# Working through a minibinder against janus-B

The target is sex-regulated protein janus-B, from the melanogaster group: MKTLNLLAPVSQLLKPLRRQSSSRVNALLINVPRVQLSKGKNKYLLMMIHMHGLTRFGRTIVRGSASKDHEEIFEEIQKEMDKIGICAKCLGGGFISNKEDKKVMKIYGCCKTFGEAPHGRTKDILLSWTKFQHYNIILPKKNLNAYQ

The starting design is an 85-residue minibinder: HTARFRVRRRRRTPEGEEEIEEEIELPAGTTMFDVAQALLDGFPGWRAIDIDRLAPDVLKLILEPEDGSPEATQTIEIRRLPPRQ

Modelled complex:
Amino acid sequence: MKTLNLLAPVSQLLKPLRRQSSSRVNALLINVPRVQLSKGKNKYLLMMIHMHGLTRFGRTIVRGSASKDHEEIFEEIQKEMDKIGICAKCLGGGFISNKEDKKVMKIYGCCKTFGEAPHGRTKDILLSWTKFQHYNIILPKKNLNAYQ
Amino acid sequence: HTARFRVRRRRRTPEGEEEIEEEIELPAGTTMFDVAQALLDGFPGWRAIDIDRLAPDVLKLILEPEDGSPEATQTIEIRRLPPRQ
């Protein structure tokens, strides 16, 4: 176990400042909606998107559906992103129970095809969004294998 | 004229956490996205796995090692500051 290494001051990292058009491309990525969910029980995916060829600038998005399977969600998002030059990769899936009337969510389970999403990351994303910042978002205990 | 930013960087490892906060002045017209690009260029071996605009003047990045080590992360918050008076 090693002592934490201190990072260099940010000002030293900016000495070779590069001001290029790639920053405008990353702004397009930010315009992709971060969260899409239905009320009630969703199958959901956590996905990482980036502009084609710019793999070092990823953005993580949440996509759920009350009616579509995990594979259908992925295929539709991948198709939509491809139209605007964005690559999408799945980070895993699961379920979200969205009880809008009570401002309560439960994030749990896994996707057979894509495995289990890091649900903690999904919770952080949802809480950072103004529509869900007041929700009670529950992650079941890891040693419980929640069924749908 | 200059563009002013406050940059807060947190690094989390199994051994502990560190935080550095700096204010920087850059040429007029520099954006938060320009700052984010320059920062990432200064961290070879890291990639942004998330980029989010928390507010009109706040951009947040989450960085992870490109080799996939999940226990080391960096969080960078870039805030554009008002012009000096």

The binder's third strand pairs with the target's backbone from Arg56 to Thr60, beside hydrophobic target residues Ile30 and Phe57. Acidic binder side chains meet target Arg34, Arg56 and Arg59, while the binder's first two strands and helix cover a target helix bearing Val10, Leu13 and Leu14. Every structure and effect on binding described here comes from computation, not experiment.

## Step 1

Problem: Should I prioritize Leu40Glu with Arg47Tyr when choosing which binders to make?

Solution: No, predicted binding falls far below that of the start. Binder Leu40, in the helix, lies against target Arg56 and Phe57, and binder Arg47, in the third strand, also touches that arginine. The variant cannot be placed reliably on the target. Putting a charge against an aromatic ring is a plausible cause, but either edit could contribute.

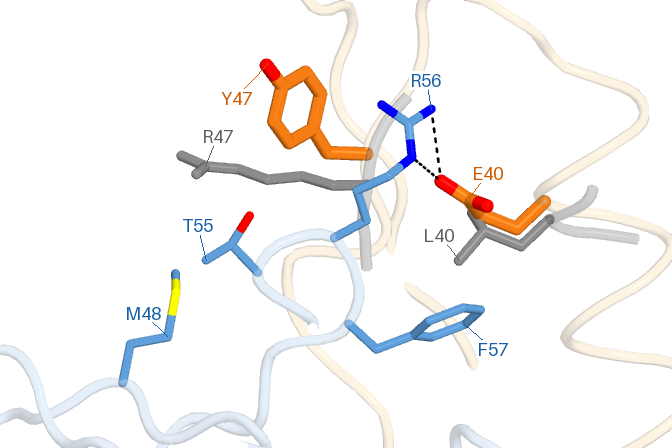
Leu40Glu and Arg47Tyr near target Met48, Arg56 and Phe57, with old side chains gray, new ones orange and target residues blue. Only one of the repeated predictions is pictured each time, with dashes for its possible hydrogen bonds; only those that persist from model to model count as bonds in the text.

## Step 2

Problem: Is the variant with Glu15Asp and Ile24Met going to bind worse?

Solution: No, it is predicted to bind about equally. Binder loop position 15 gives up only a faint contact with target Met1. In the second strand, Met24 reaches target Val10 and Leu14 instead of Ile24's partner, target Ser11. That suits a hydrophobic side chain, but binder Gln37 loses contact with target Phe57, perhaps offsetting any benefit.

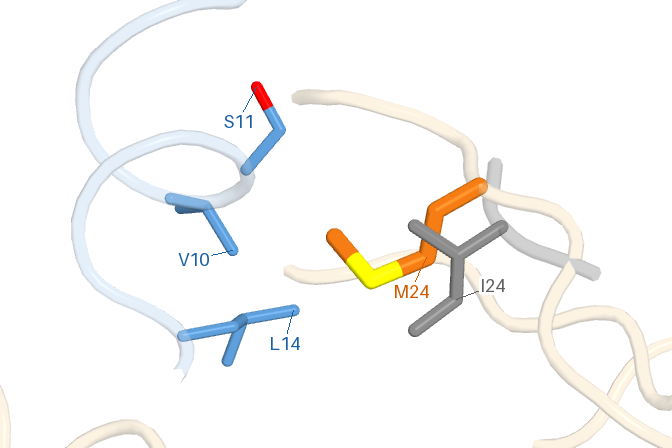
Ile24Met beside target Val10, Ser11 and Leu14.

## Step 3

Problem: If we introduce Glu18Lys and Pro44Glu, should we expect the binder to improve?

Solution: No, expect no meaningful change. Lys18, in the binder's second strand, rests on target Leu6, which the glutamate only grazes, and binder Arg9 gains contact with target Val10. Binder loop position 44 loses its slight touch on target Arg56. The added acid finds no steady partner, which may be why it brings nothing.

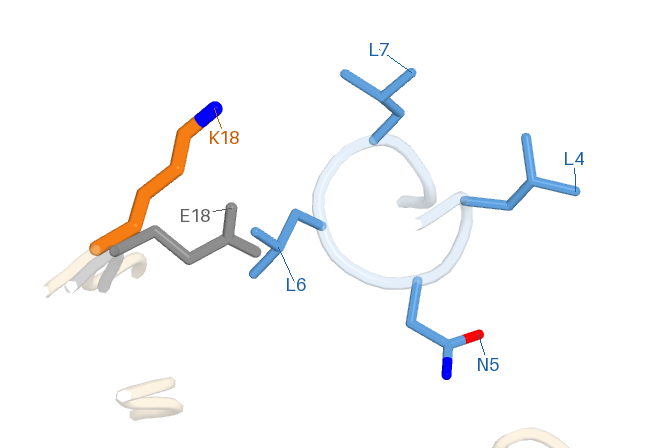
Glu18Lys beside target Leu4, Asn5, Leu6 and Leu7.

## Step 4

Problem: Is Glu15Ala with Ile51Leu an improvement over the running best?

Solution: No, it is modelled as on par. Binder Ala15 has no lasting target contact. Ile51, in the binder's third strand, sits against target Ile30 and Phe57 and hydrogen-bonds through its backbone to target Gly58 and Arg59. Leucine keeps the packing, extends it to Arg59, and trades the Gly58 bond for one to target Arg34. An equally sized hydrophobic residue seems acceptable.

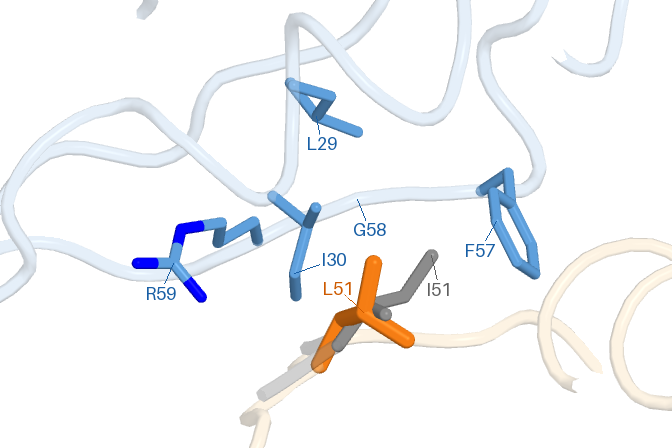
Ile51Leu among target Ile30, Phe57, Gly58 and Arg59.

## Step 5

Problem: Do Glu17Ile and Ile51Trp leave binding intact?

Solution: No, they are predicted to impair it. Binder position 17, in the second strand, has no stable target contact either way. Binder Trp51 reaches target Leu29 but loses the backbone bond to target Gly58. Despite some gains elsewhere, binder Phe33 and Gln37 part from target Ile30 and Phe57, respectively. The bulky ring probably crowds this patch.

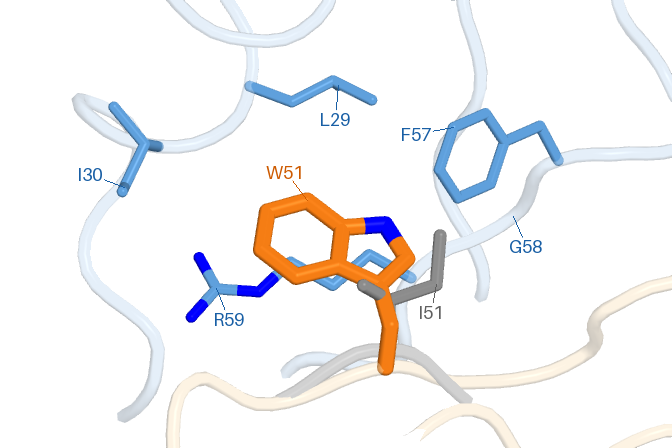
Ile51Trp near target Leu29, Ile30 and Phe57, with the old binder laid onto the new pose.

## Step 6

Problem: Should I prioritize a binder carrying Asp34Asn and Leu40Glu?

Solution: No, computed binding falls steeply. In the binder's helix, Asp34 hydrogen-bonds to target Ser23, and Leu40 covers target Arg56 and Phe57. No trustworthy arrangement emerges for the variant. Leu40Glu is shared with step 1, making it the likely cause, although it is never tested alone. A nearby arginine apparently does not make this a good place for an acid.

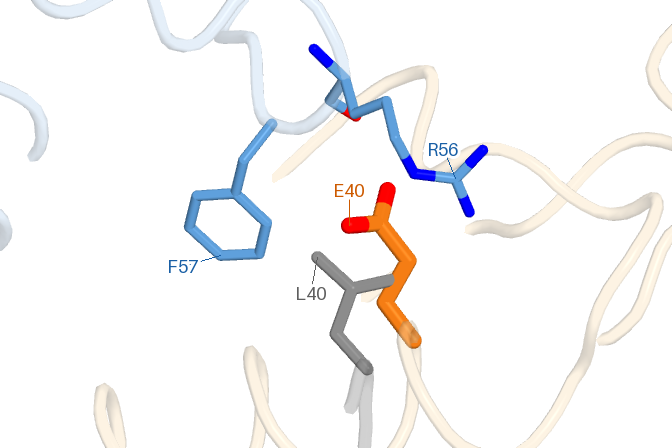
Leu40Glu beside target Arg56 and Phe57.

## Step 7

Problem: Is the variant with Arg9Ile and Ile51Val going to bind worse?

Solution: No, it is predicted to bind better, and it replaces the start as the running best. In the binder's first strand, position 9 loses its hydrogen bond to the backbone of target Ala8 and gains no steady contact. Binder Val51 keeps both backbone bonds and the packing on target Ile30 and Phe57, and also rests against target Arg59. Small and well suited to strands, valine may seat more comfortably, though the two edits cannot be separated here.

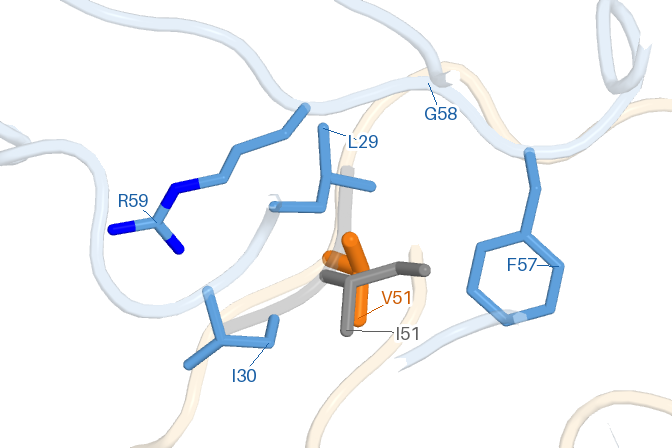
Ile51Val among target Ile30, Phe57, Gly58 and Arg59.

## Step 8

Problem: If we introduce Val35Ala and Val51Ile, should we expect improvement?

Solution: No, expect a decline. Neither residue at binder helix position 35 steadily touches the target in this comparison. Binder Ile51 still meets target Ile30 and Phe57, but no longer packs against target Arg59, which also loses its salt bridge to binder Asp52. This fits a preference for valine at 51, although the smaller Ala35 might also loosen the binder's own packing.

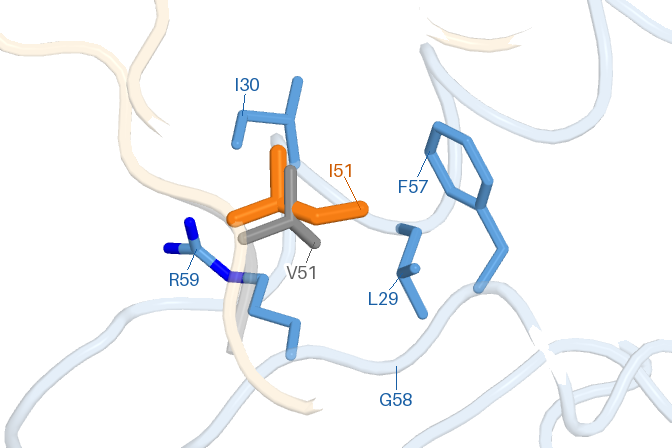
Val51Ile among target Ile30, Phe57, Gly58 and Arg59.

## Step 9

Problem: Is Asp34Thr with Ala36Ser an improvement over the running best?

Solution: No, the prediction puts it on par. These binder helix positions go from brushing target Ser23 and Phe57, respectively, to resting against them. Binder Arg11 and Glu18 also pick up contacts with target Leu7. The contacts do not explain why these additions bring no gain.

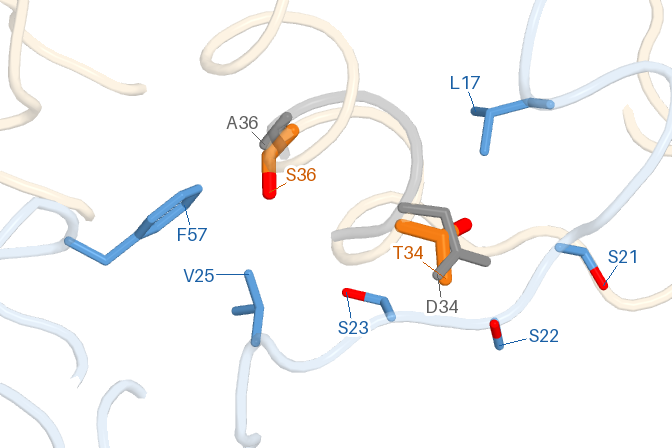
Asp34Thr and Ala36Ser near target Ser22, Ser23, Val25 and Phe57.

## Step 10

Problem: Do Leu26Lys and Leu40Arg leave binding intact?

Solution: No, modelled binding is impaired. Binder position 26, in the second strand, shifts from target Leu14 to Leu17, bringing charge to a hydrophobic surface. Binder Arg40 hydrogen-bonds to the backbone of target Arg56, but sets two positive charges together and loses target Phe57. With steps 1 and 6, this suggests that position 40 prefers a hydrophobic side chain to either charge.

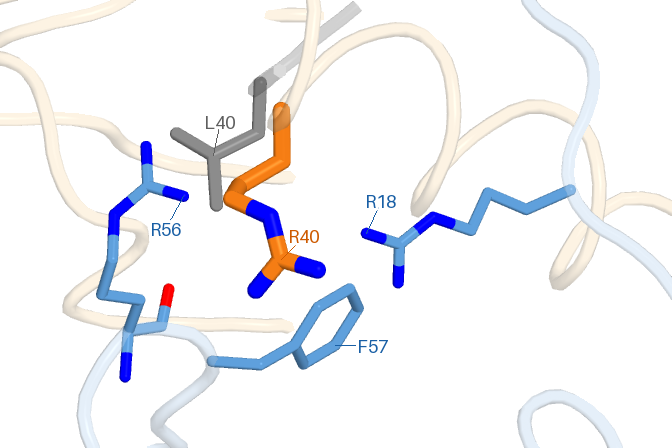
Leu40Arg near target Arg18, Arg56 and Phe57.

## Step 11

Problem: Should I prioritize Arg47Val with Ile49Thr?

Solution: There is no particular reason to, as predicted binding is about unchanged. In the binder's third strand, Val47 still touches target Arg56, while Thr49 keeps the contact with target Met48 and the backbone bond to target Thr60. Both replacements favor strands, which may explain the tolerance. Binder Glu66 loses its salt bridge to target Arg56 without evident net cost.

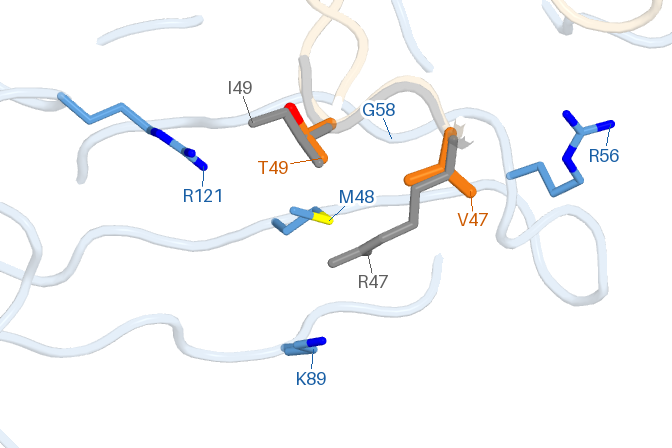
Ile49Thr and Arg47Val near target Met48, Arg56 and Gly58.

## Step 12

Problem: Is the variant with Ala48Thr and Leu59Ala going to bind worse?

Solution: Yes, weaker binding is predicted. Binder Thr48 preserves the third strand's backbone bonds to target Arg56 and Gly58 and adds contact with target Phe57. Shortening binder Leu59, in the fourth strand, removes a light touch on target Ile30, which binder Arg53 also leaves. Crowding at 48 or a cavity at 59 could be responsible.

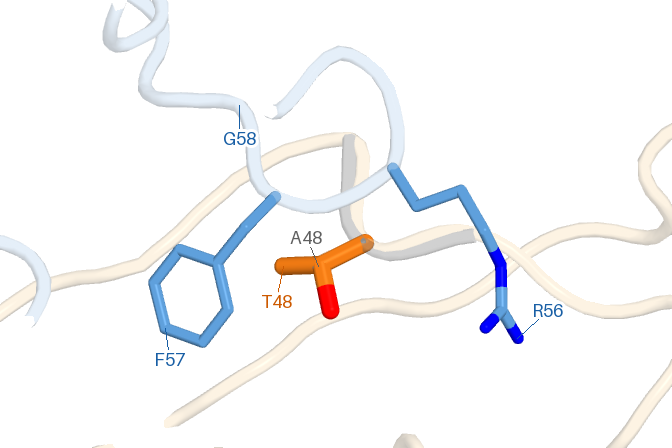
Ala48Thr beside target Arg56, Phe57 and Gly58.

## Step 13

Problem: If we introduce Arg47Glu and Asp52Gln, should we expect the binder to improve?

Solution: No, expect a large decline. In the third strand, binder Arg47 leans on target Arg56, and binder Asp52 forms salt bridges with target Arg34 and Arg59. The variant's placement is too uncertain to read contacts from. Neutral glutamine cannot replace those bridges, a likely cause, though glutamate at 47 may be less acceptable than valine.

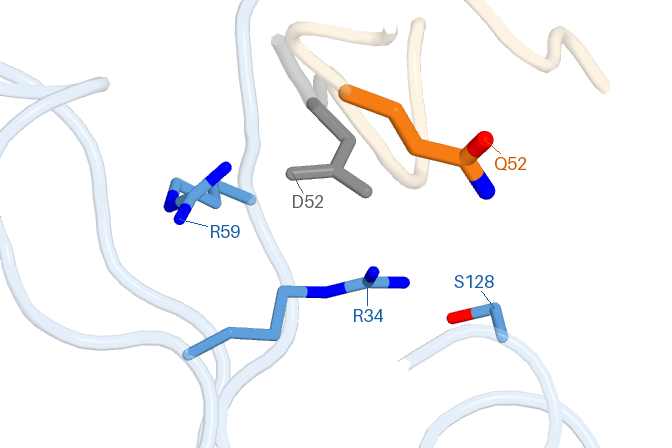
Asp52Gln near target Arg34, Arg59 and Ser128.

## Step 14

Problem: Is Ile24Val with Phe33Leu an improvement over the running best?

Solution: Yes, it is a predicted improvement, and both edits carry forward. Binder Val24 keeps the contact with target Leu14 that Ile24 makes in the running best. In the binder's helix, Leu33 meets target Ala27, whereas Phe33 meets target Ile30. Binder Gln37 gains target Val25 and binder Arg11 and Glu18 gain target Leu7, while binder Arg53 leaves Ile30. Smaller hydrophobic side chains may let the surfaces settle together, but neither edit earns the credit alone.

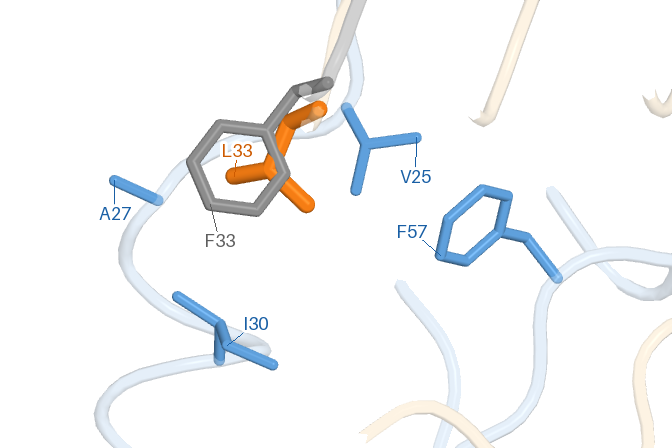
Phe33Leu near target Val25, Ala27, Ile30 and Phe57.

## Step 15

Problem: Do Ile20Val and Ala38Val leave binding intact?

Solution: Yes, computed binding is essentially untouched. Shortening binder position 20, in the second strand, keeps target Leu7 but loses target Val10. Enlarging binder helix position 38 adds target Leu14 and Pro16 to its contact with Leu17. Hydrophobic packing lost in one place may be repaid in the other.

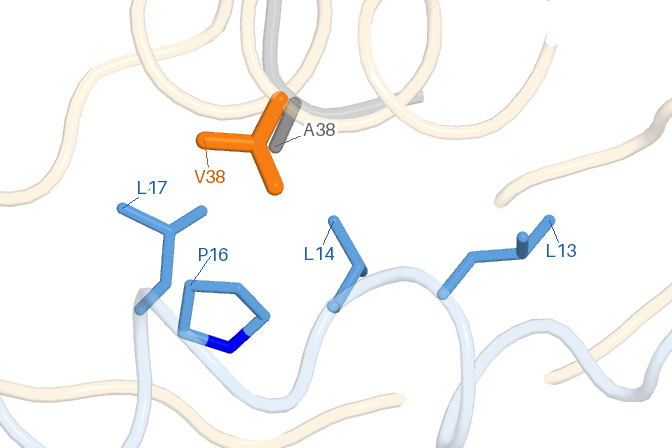
Ala38Val beside target Leu13, Leu14, Pro16 and Leu17.

## Step 16

Problem: Should I prioritize Glu25Trp with Asp52Arg?

Solution: No, predicted binding drops sharply. Binder position 25, in the second strand, keeps its backbone bond to target Arg18. Binder Arg52 forfeits the salt bridges to target Arg34 and Arg59 and puts positive charge beside Arg34, while binder Asp50 loses hold of target Thr60. A new bridge from binder Glu64 to target Arg121 does not compensate. Together with step 13, this points to a need for an acid at 52.

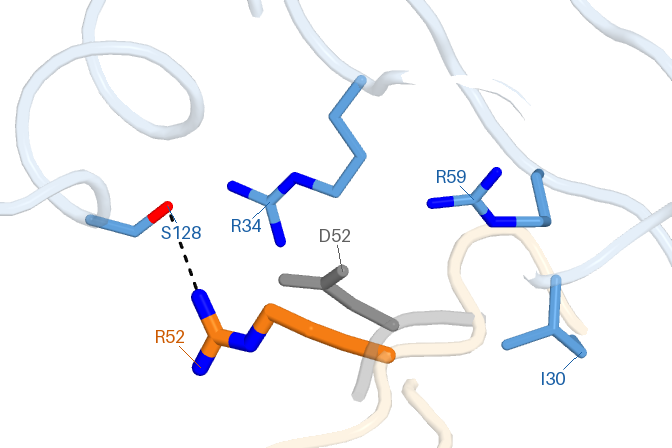
Asp52Arg near target Ile30, Arg34, Arg59 and Ser128.

## What this target wants

The best design is that of step 14, which carries Arg9Ile, Ile24Val, Phe33Leu and Ile51Val and is predicted to bind far better than the start: HTARFRVRIRRRTPEGEEEIEEEVELPAGTTMLDVAQALLDGFPGWRAIDVDRLAPDVLKLILEPEDGSPEATQTIEIRRLPPRQ

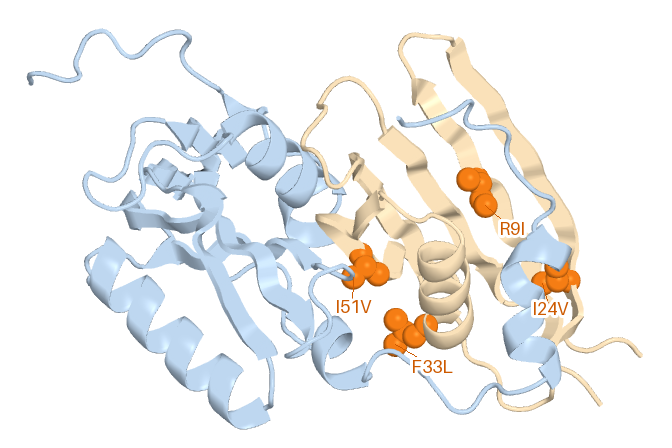
The final complex, with the target pale blue, the binder pale orange and side chains that differ from the start as orange spheres.

The predictions favor a binder strand paired with target Arg56 to Thr60, carrying a compact hydrophobic residue at 51, preferably valine, and aspartate at 52 facing target Arg34 and Arg59. Binder Asp50 also forms salt bridges, though it is never varied. They favor leucine at binder position 40 against target Phe57, hydrophobic residues at 24 and 26 against target Leu14, and the smaller pair Val24 and Leu33.

They disfavor charge at binder position 40, loss of the acid at 52, tryptophan at 51, and Ala48Thr combined with Leu59Ala. Binder positions 15, 18, 44 and 49 appear more forgiving. Because all edits come in pairs, each of these single-position preferences is an inference.